A binder at this site has to cover exposed leucines and phenylalanines while accommodating the acidic and polar side chains scattered around them. The largely helical surface belongs to a Haloarculaceae protein annotated as containing a winged helix-turn-helix DNA-binding domain of the HrcA repressor type, and the binder is a nanobody. All structures and binding outcomes here are computational predictions, not measurements.

Target sequence: MSLSPHTVLVTLCDRYDATEEPVAPDTVADLCGESPADVIRVLRSLCGTEFVVETDDGYRPTITAREFLRLNVELEDVVAVDVVDG

Starting nanobody: QVQLQESGGGLVQAGGSLTLSCAVSGLISSIDILGWFRQAPGKEREFVAAIRVSSGSTYYTDSVKGRFTISRDNAKNTVFLQMNSLKPEDTAVYYCAAFTESFYSGYSEGFDGIYWGQGTQVTVSS

Modelled complex:
């Protein structure tokens, strides 16, 4: 099963919230049950998006990434907005 | 791939209004969420507003609720951000963003889950 950027970002945010320290890619891989090589590729692509910052000690999420993940939850719970769409 | 081009930025006085536009082209059928982010000097880029393409559901960061409205024109593949009651704190470069289905499904060779525009400057003078 392919590893999603969403899963990696959620895992990173959850761990960062618990420790308040940058997270090593091996730790993210262990928590996701995925290979470190796959996780590193996803983390680096997320760095290109301004959602993740690479530091000397690992990776951390931005405040914006946390807000975006909450957005996904809010948008999945359909809000009764009366929008007519084609 | 997906291309995004913002327009509509400029200089406006506090209390004024602007409408930002983002023209979306390329593999549009892959887009799940369209949104606006902004970045003030010396700060991280922050979320402003988003709309899910399939449902039309919207979400806003707290600081813009009641002042900003995100909307889409499906016929023109354009997303808008109506900004009212502008404050100097809203001064930033505003970026359009597209999140594709690959963000949620699975990473593989050629990951392309998130796309950004080049940004448009909004300056609100007091």
């Amino acid at each position: 099963m392919s590893l999603s950027p969403h899963t990696v970002l959620v895992t990173l945010c959850d761990r960062y919230d618990a420790t308040e320290e940058p997270v090593a890619p091996d730790t993210v891989a262990d928590l996701c049950g995925e290979s470190p090589a796959d996780v590193i590729r996803v983390l680096r692509s997320l760095c290109g998006t301004e959602f993740v910052v690479e530091t000397d000690d690992g990776y951390r999420p931005t405040i914006t990434a946390r807000e975006f993940l909450r957005l996904n939850v809010e948008l999945e719970d359909v809000v009764a907005v009366d929008v007519v769409d084609g | 791939q997906v291309q995004l081009q913002e327009s509509g930025g400029g200089l406006v006085q506090a209390g004024g209004s602007l409408t930002l536009s983002c023209a979306v082209s390329g593999l549009i059928s892959s887009i799940d969420i369209l949104g606006w982010f902004r970045q003030a000097p010396g700060k991280e880029r922050e979320f402003v507003a988003a709309i899910r393409v399939s449902s039309g559901s919207t979400y806003y960061t707290d600081s813009v609720k009641g002042r900003f409205t995100i909307s889409r024109d499906n016929a023109k593949n354009t997303v808008f951000l109506q900004m009212n009651s502008l404050k100097p704190e809203d001064t930033a470069v505003y970026y359009c963003a597209a999140f594709t289905e690959s963000f949620y499904s699975g990473y593989s060779e050629g990951f392309d889950g998130i796309y950004w525009g080049q940004g448009t400057q909004v300056t609100v003078s007091s």

Numbering runs sequentially along each chain, without an antibody scheme. The nanobody approaches side-on, using framework residues together with CDR2 and CDR3. Each mutant is built on the incumbent, the best design so far, and all swaps are in the binder.

We begin with T58K in CDR2 and Y107W in CDR3. T58 grazes target L75, while Y107 lies against target R41 and V42 and makes a backbone hydrogen bond to L3. The score is essentially unchanged, and the starting design stays. Both new residues reproduce the old contacts, so the larger ring apparently adds nothing.

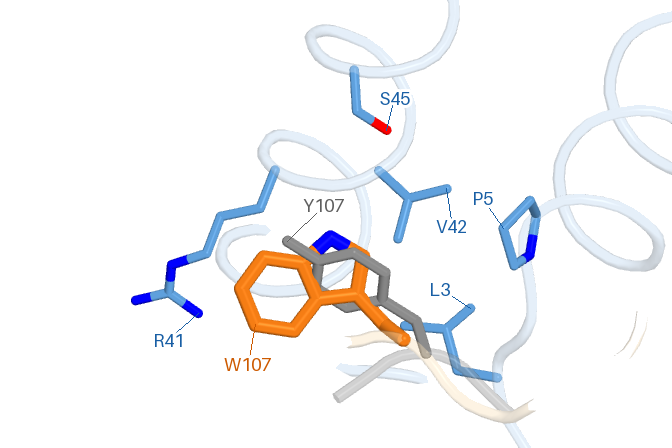
Y107W beside target L3, R41 and V42, with the old side chain gray, the new one orange and target residues blue. These views use one predicted model apiece and draw its polar contacts as dashes; the text counts only contacts that most of the models share.

V53L alters a CDR2 residue with no stable contact, and F111Y a CDR3 ring resting on target P5 and S45. Predicted binding holds level. Neither new residue settles on the target, but binder D112 now hydrogen-bonds to target S45, perhaps compensating.

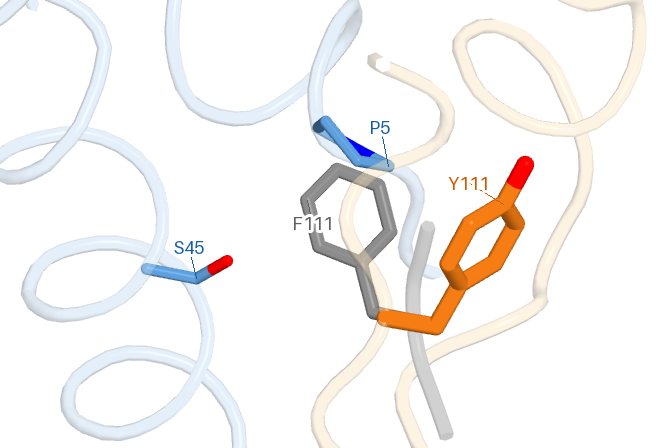
F111Y with target P5 and S45.

In CDR2, G56E replaces a glycine with no lasting contact, and S57R a serine that brushes target L75 and V79. This mutant ties with the incumbent. R57 leans on L75 and E56 finds no partner, so neither charge gains a salt bridge to the target.

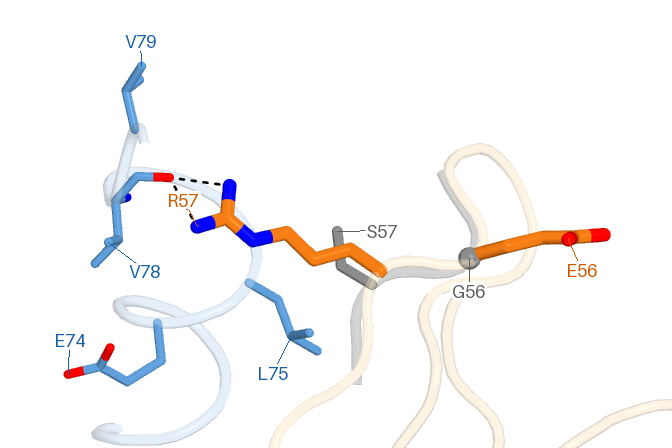
S57R and G56E near target E74, L75, V78 and V79.

I33L changes a CDR1 residue at the fringe of target F68, N72 and L75, while F111V removes the ring from target P5 and S45. The score hardly moves. L33 remains marginal and V111 loses contact, suggesting that the ring at 111 is dispensable.

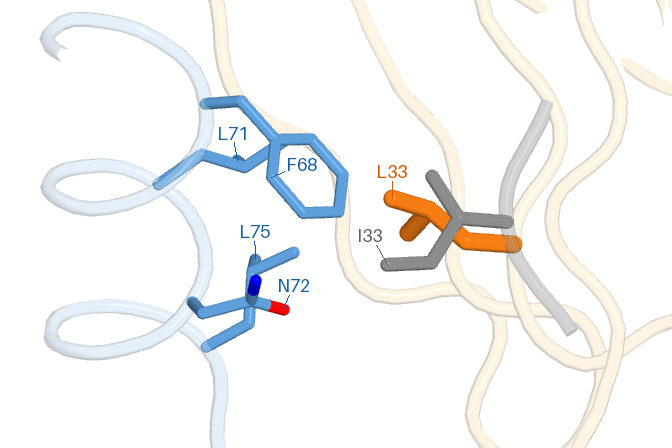
I33L with target F68, L71, N72 and L75.

F99L and Y107S remove two CDR3 aromatics, the first from target F51 and F68, the second from L3, R41 and V42. Binding is predicted to stay much the same. L99 keeps F68, and S107 only skims target S2. Binder F103 picks up F51, which may cover the loss at 99.

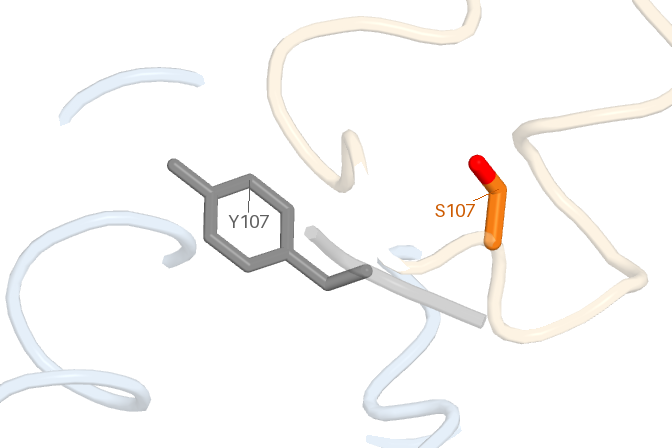
Y107S, with the old binder overlaid on the new pose and no target residue near enough to draw.

G106D and D112P both lie in CDR3, where G106 lightly touches target S2, L3 and S4 and D112 has no steady partner. The pair is far superior by the score and becomes the incumbent. D106 hydrogen-bonds to target S2, P112 sits on target T49, and framework R45 gains a salt bridge to target E50. Losing a glycine and gaining a proline could both stiffen the loop, though their contributions cannot be separated.

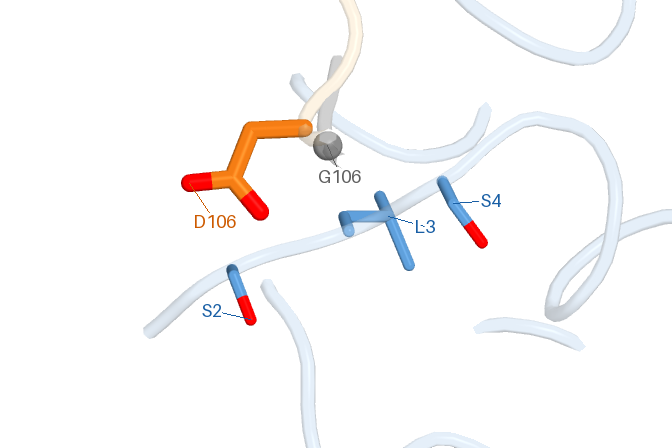
G106D beside target S2, L3 and S4.

S57P removes a serine now hydrogen-bonded to target D77. F103W enlarges a CDR3 ring that contacts target P5, H6, L9, F51 and F68 and shares a backbone hydrogen bond with H6. Together they are predicted to impair binding severely. Both hydrogen bonds go, W103 keeps only L9, F51 and F68, and framework E44 loses its salt bridge to target R60. The indole may be too bulky, although the proline could also be responsible.

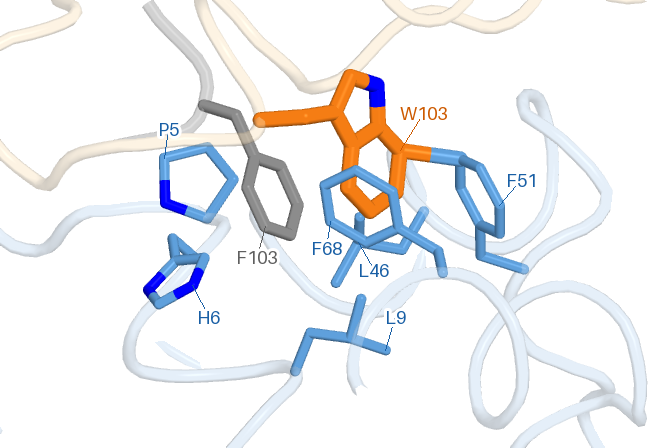
F103W among target P5, H6, L9, F51 and F68.

A50G strips the CDR2 methyl group that meets target L71, and F99Y adds a hydroxyl to the ring on target F51 and F68. The mutant is far inferior by the score. No reliable pose emerges, so a cavity beside L71 and a buried hydroxyl are only possible explanations.

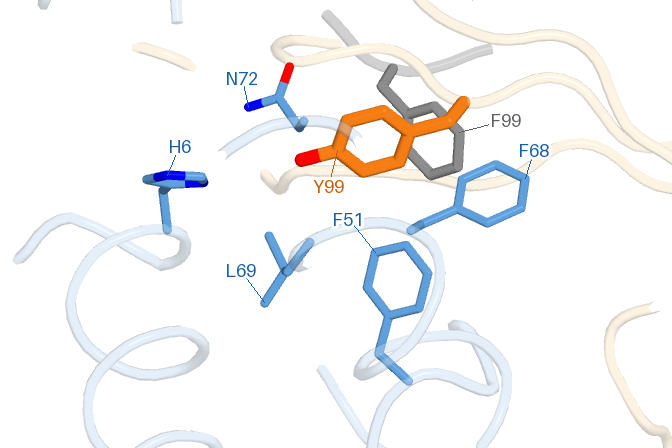
F99Y with target H6, F51, F68, L69 and N72.

S102W enlarges a CDR3 serine that just reaches target P5. Y107Q replaces a tyrosine that now contacts target L3, P5, R41 and V42 and hydrogen-bonds to target S45. Predicted binding is badly impaired. W102 still only grazes P5, Q107 disengages, and the links from binder R45 to target E50 and binder D106 to target S2 break. Serine is tolerated at 107 in the earlier background, so loop distortion by the tryptophan is plausible but unproven.

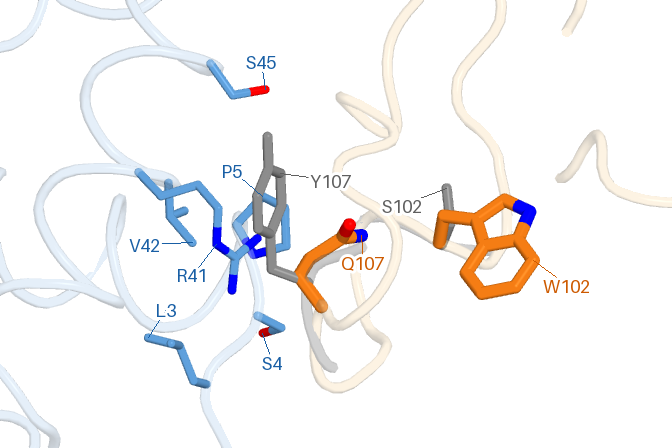
Y107Q and S102W near target L3, P5, R41, V42 and S45.

Y107D replaces that same well-connected tyrosine, and E109D shortens a CDR3 residue with no steady contact. This combination is predicted to improve binding and takes over as incumbent. Neither aspartate holds on to the target, but binder P112 extends onto target P5 and S45, and binder F103 reaches target L69. The loop may seat better, with proline occupying surface the tyrosine vacates.

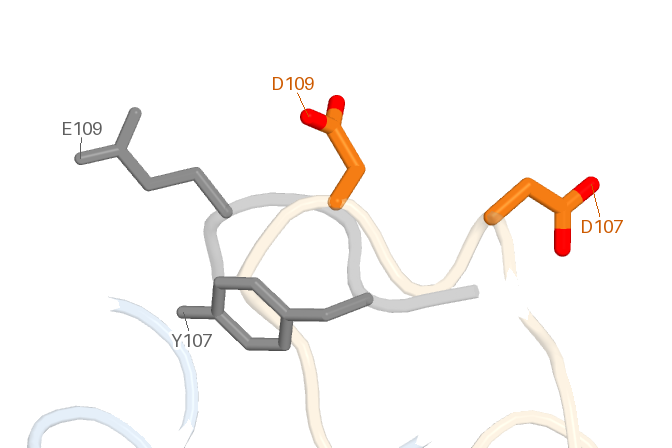
Y107D and E109D, with the old binder laid onto the new pose and no target residue within drawing range.

F103L shrinks the residue spanning target P5, H6, L9, F51, F68 and L69, while F111D changes one that is by now out of contact. The mutant is superior by the score, and both swaps are kept. L103 retains only F68 and the backbone bond to H6, and D111 has no partner. Binder I33 and F37 now reach target L71, and I33 also meets N72. A smaller residue may let the nanobody settle closer, or removing an idle hydrophobic ring may help.

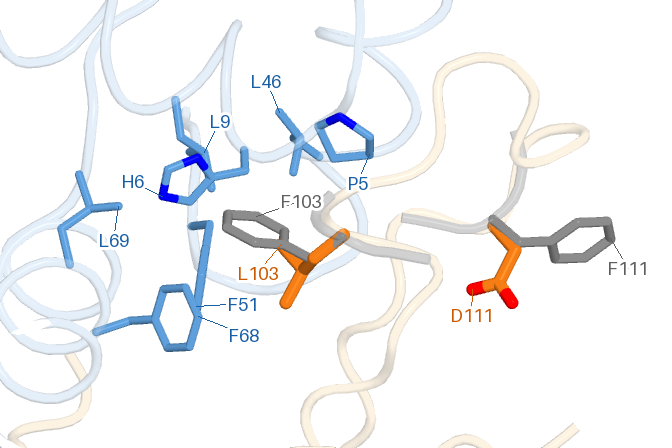
F103L and F111D, with target P5, H6, L9, F51 and F68.

P112L and I114F enlarge two CDR3 residues, the proline on target P5, S45 and T49 and the isoleucine on T49 and F51. The prediction is greatly impaired binding. Both leave T49: L112 reaches target L46, and F114 contacts L9, L46, F51 and F68. Framework E46 ends up close to target E67, so the added bulk may shift the binder and bring like charges together.

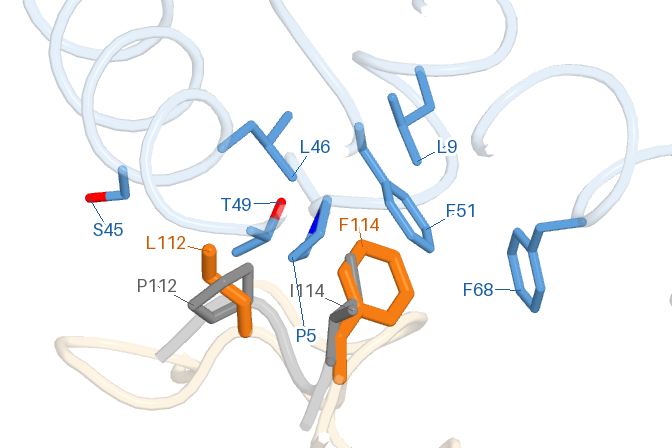
P112L and I114F with target P5, L9, S45, L46, T49, F51 and F68.

Y59D replaces the CDR2 ring lying across target L71, E74 and L75, and G110N a CDR3 glycine that brushes target S45. The score is level, so the incumbent stays. D59 keeps only L75, and N110 remains peripheral. A new salt bridge from binder R52 to target D77 may offset the lost packing.

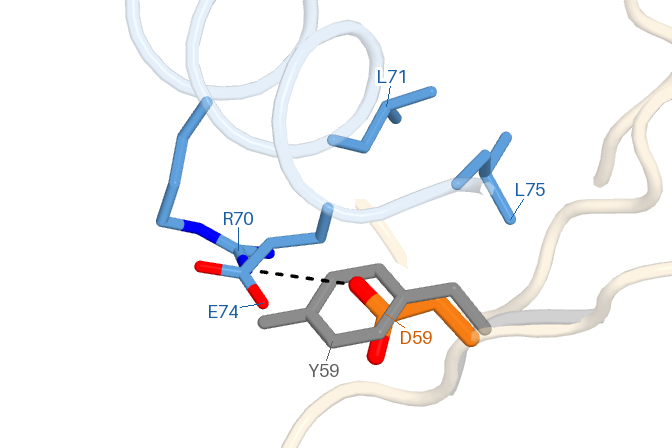
Y59D beside target R70, L71, E74 and L75.

S57I changes a serine on the edge of target L75 and D77, while Y59H puts a different ring in place of the one on L71, E74 and L75. There is no appreciable predicted effect. Histidine preserves all three contacts and isoleucine finds target V78, suggesting a permissive rim.

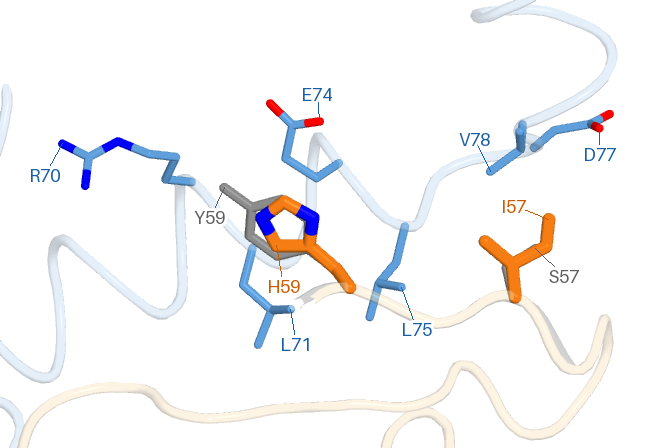
Y59H and S57I with target L71, E74, L75, D77 and V78.

Y59E again takes the ring off target L71, E74 and L75, and Y104Q replaces a CDR3 tyrosine that rests on target H6 and hydrogen-bonds to N72. The result is another tie. Q104 keeps H6 but loses the hydrogen bond, and E59 sits near the like-charged E74. Binder R52 again pairs with target D77, possibly balancing these costs.

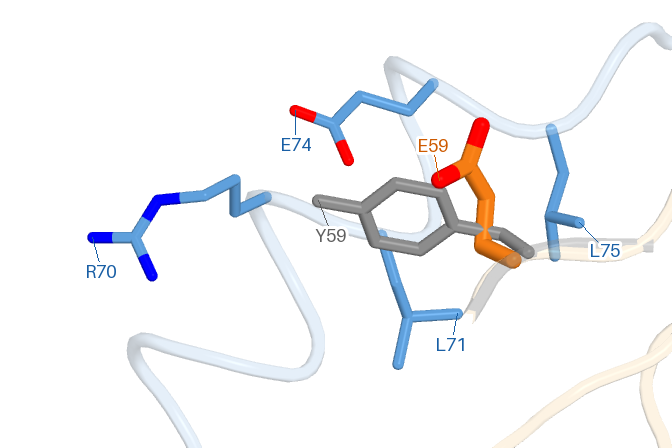
Y59E near target R70, L71, E74 and L75.

S57A trims the serine near target L75 and D77, and Y104G deletes the side chain serving H6 and N72. By the score this mutant is greatly inferior. It has no dependable pose to inspect. Since 57 accepts arginine and isoleucine, I suspect the glycine, which removes packing that glutamine preserves and may loosen CDR3.

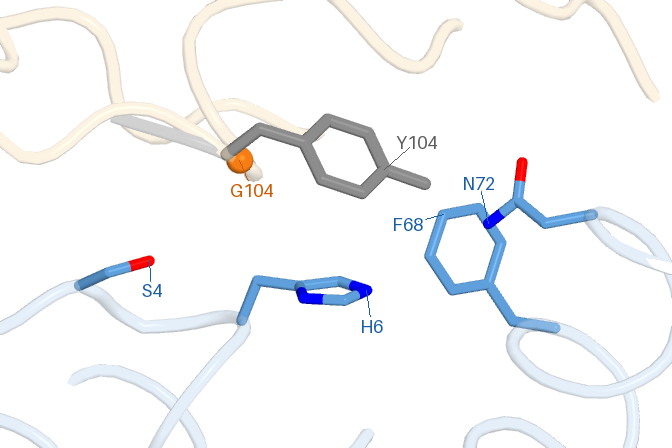
Y104G with target S4, H6, F68 and N72.

R52V replaces a CDR2 arginine that lies on target L75 and hydrogen-bonds to both the side chain and backbone of N72. Its companion, T58A, trims a residue that only grazes L75. They are predicted to impair binding. V52 keeps L75 but cannot make the hydrogen bonds, A58 loses contact, and binder I33 and F37 leave target L71. Losing the arginine is the likelier cause.

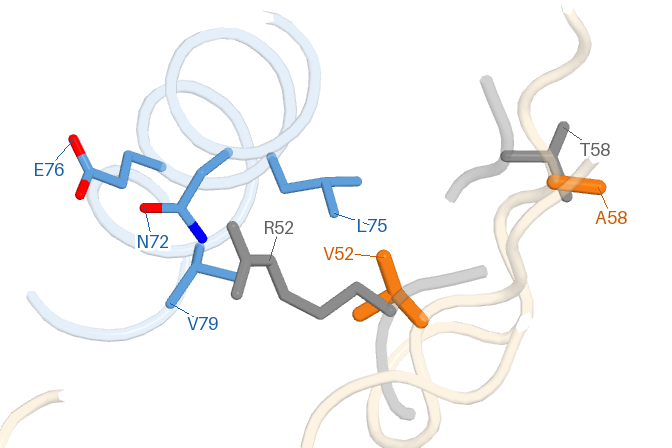
R52V and T58A near target N72, L75, E76 and V79.

L103Y restores a ring where leucine meets target H6 and F68, and P112D reverts the proline on target P5, S45 and T49. The pair is inferior by the score. Y103 adds P5, L9 and another hydrogen bond to H6, while D112 hydrogen-bonds to S45 but gives up T49. The extra bonds may not repay the cost of burying polar groups and freeing the loop.

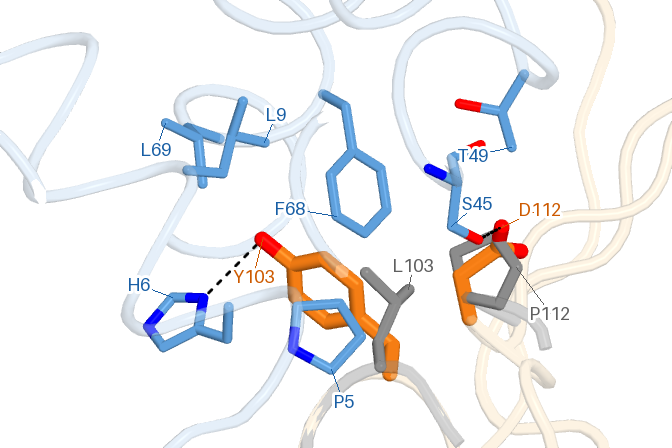
L103Y and P112D with target P5, H6, L9, S45, T49 and F68.

The best design overall carries F103L, G106D, Y107D, E109D, F111D and D112P, all in CDR3. It is far superior to the start by the score, and its interface is predicted with confidence.

Final nanobody: QVQLQESGGGLVQAGGSLTLSCAVSGLISSIDILGWFRQAPGKEREFVAAIRVSSGSTYYTDSVKGRFTISRDNAKNTVFLQMNSLKPEDTAVYYCAAFTESLYSDDSDGDPGIYWGQGTQVTVSS

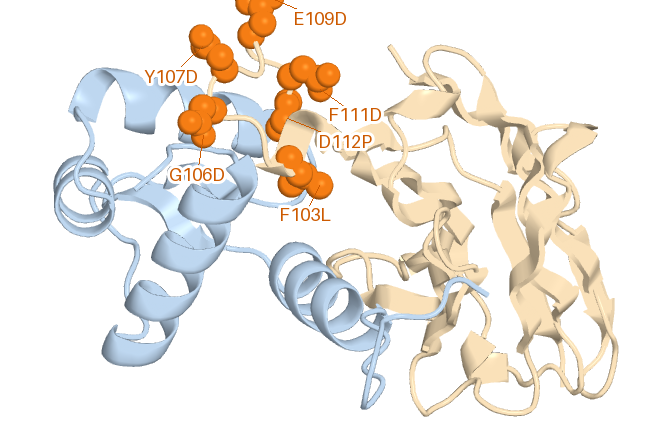
The final complex, with the target pale blue, the binder pale orange and side chains that differ from the start as orange spheres.

The predictions favor nonpolar cover of modest size on this target's hydrophobic core. Binder I33, F37, F47 and A50 surround target L71, while F99 and L103 meet target F68, and F99 and I114 meet target F51. Proline at 112 suits target P5, S45 and T49. Around that core, the models favor specific polar partners: binder E44 for target R60, binder R45 for target E50, and binder R52 for target N72, plus a backbone hydrogen bond from 103 to target H6.

Position 104 appears to need a side chain that reaches target H6, whereas 59 tolerates varied chemistry. Aspartate fits at 106 beside the target's N-terminus, and at 107, 109 and 111, which need no steady contact. The predictions caution against large rings at 102, 103 and 114, tyrosine at 99, glycine at 50 or 104, and losing R52 or P112, although each warning rests on paired swaps. Additional contacts alone do not reliably improve predicted binding here.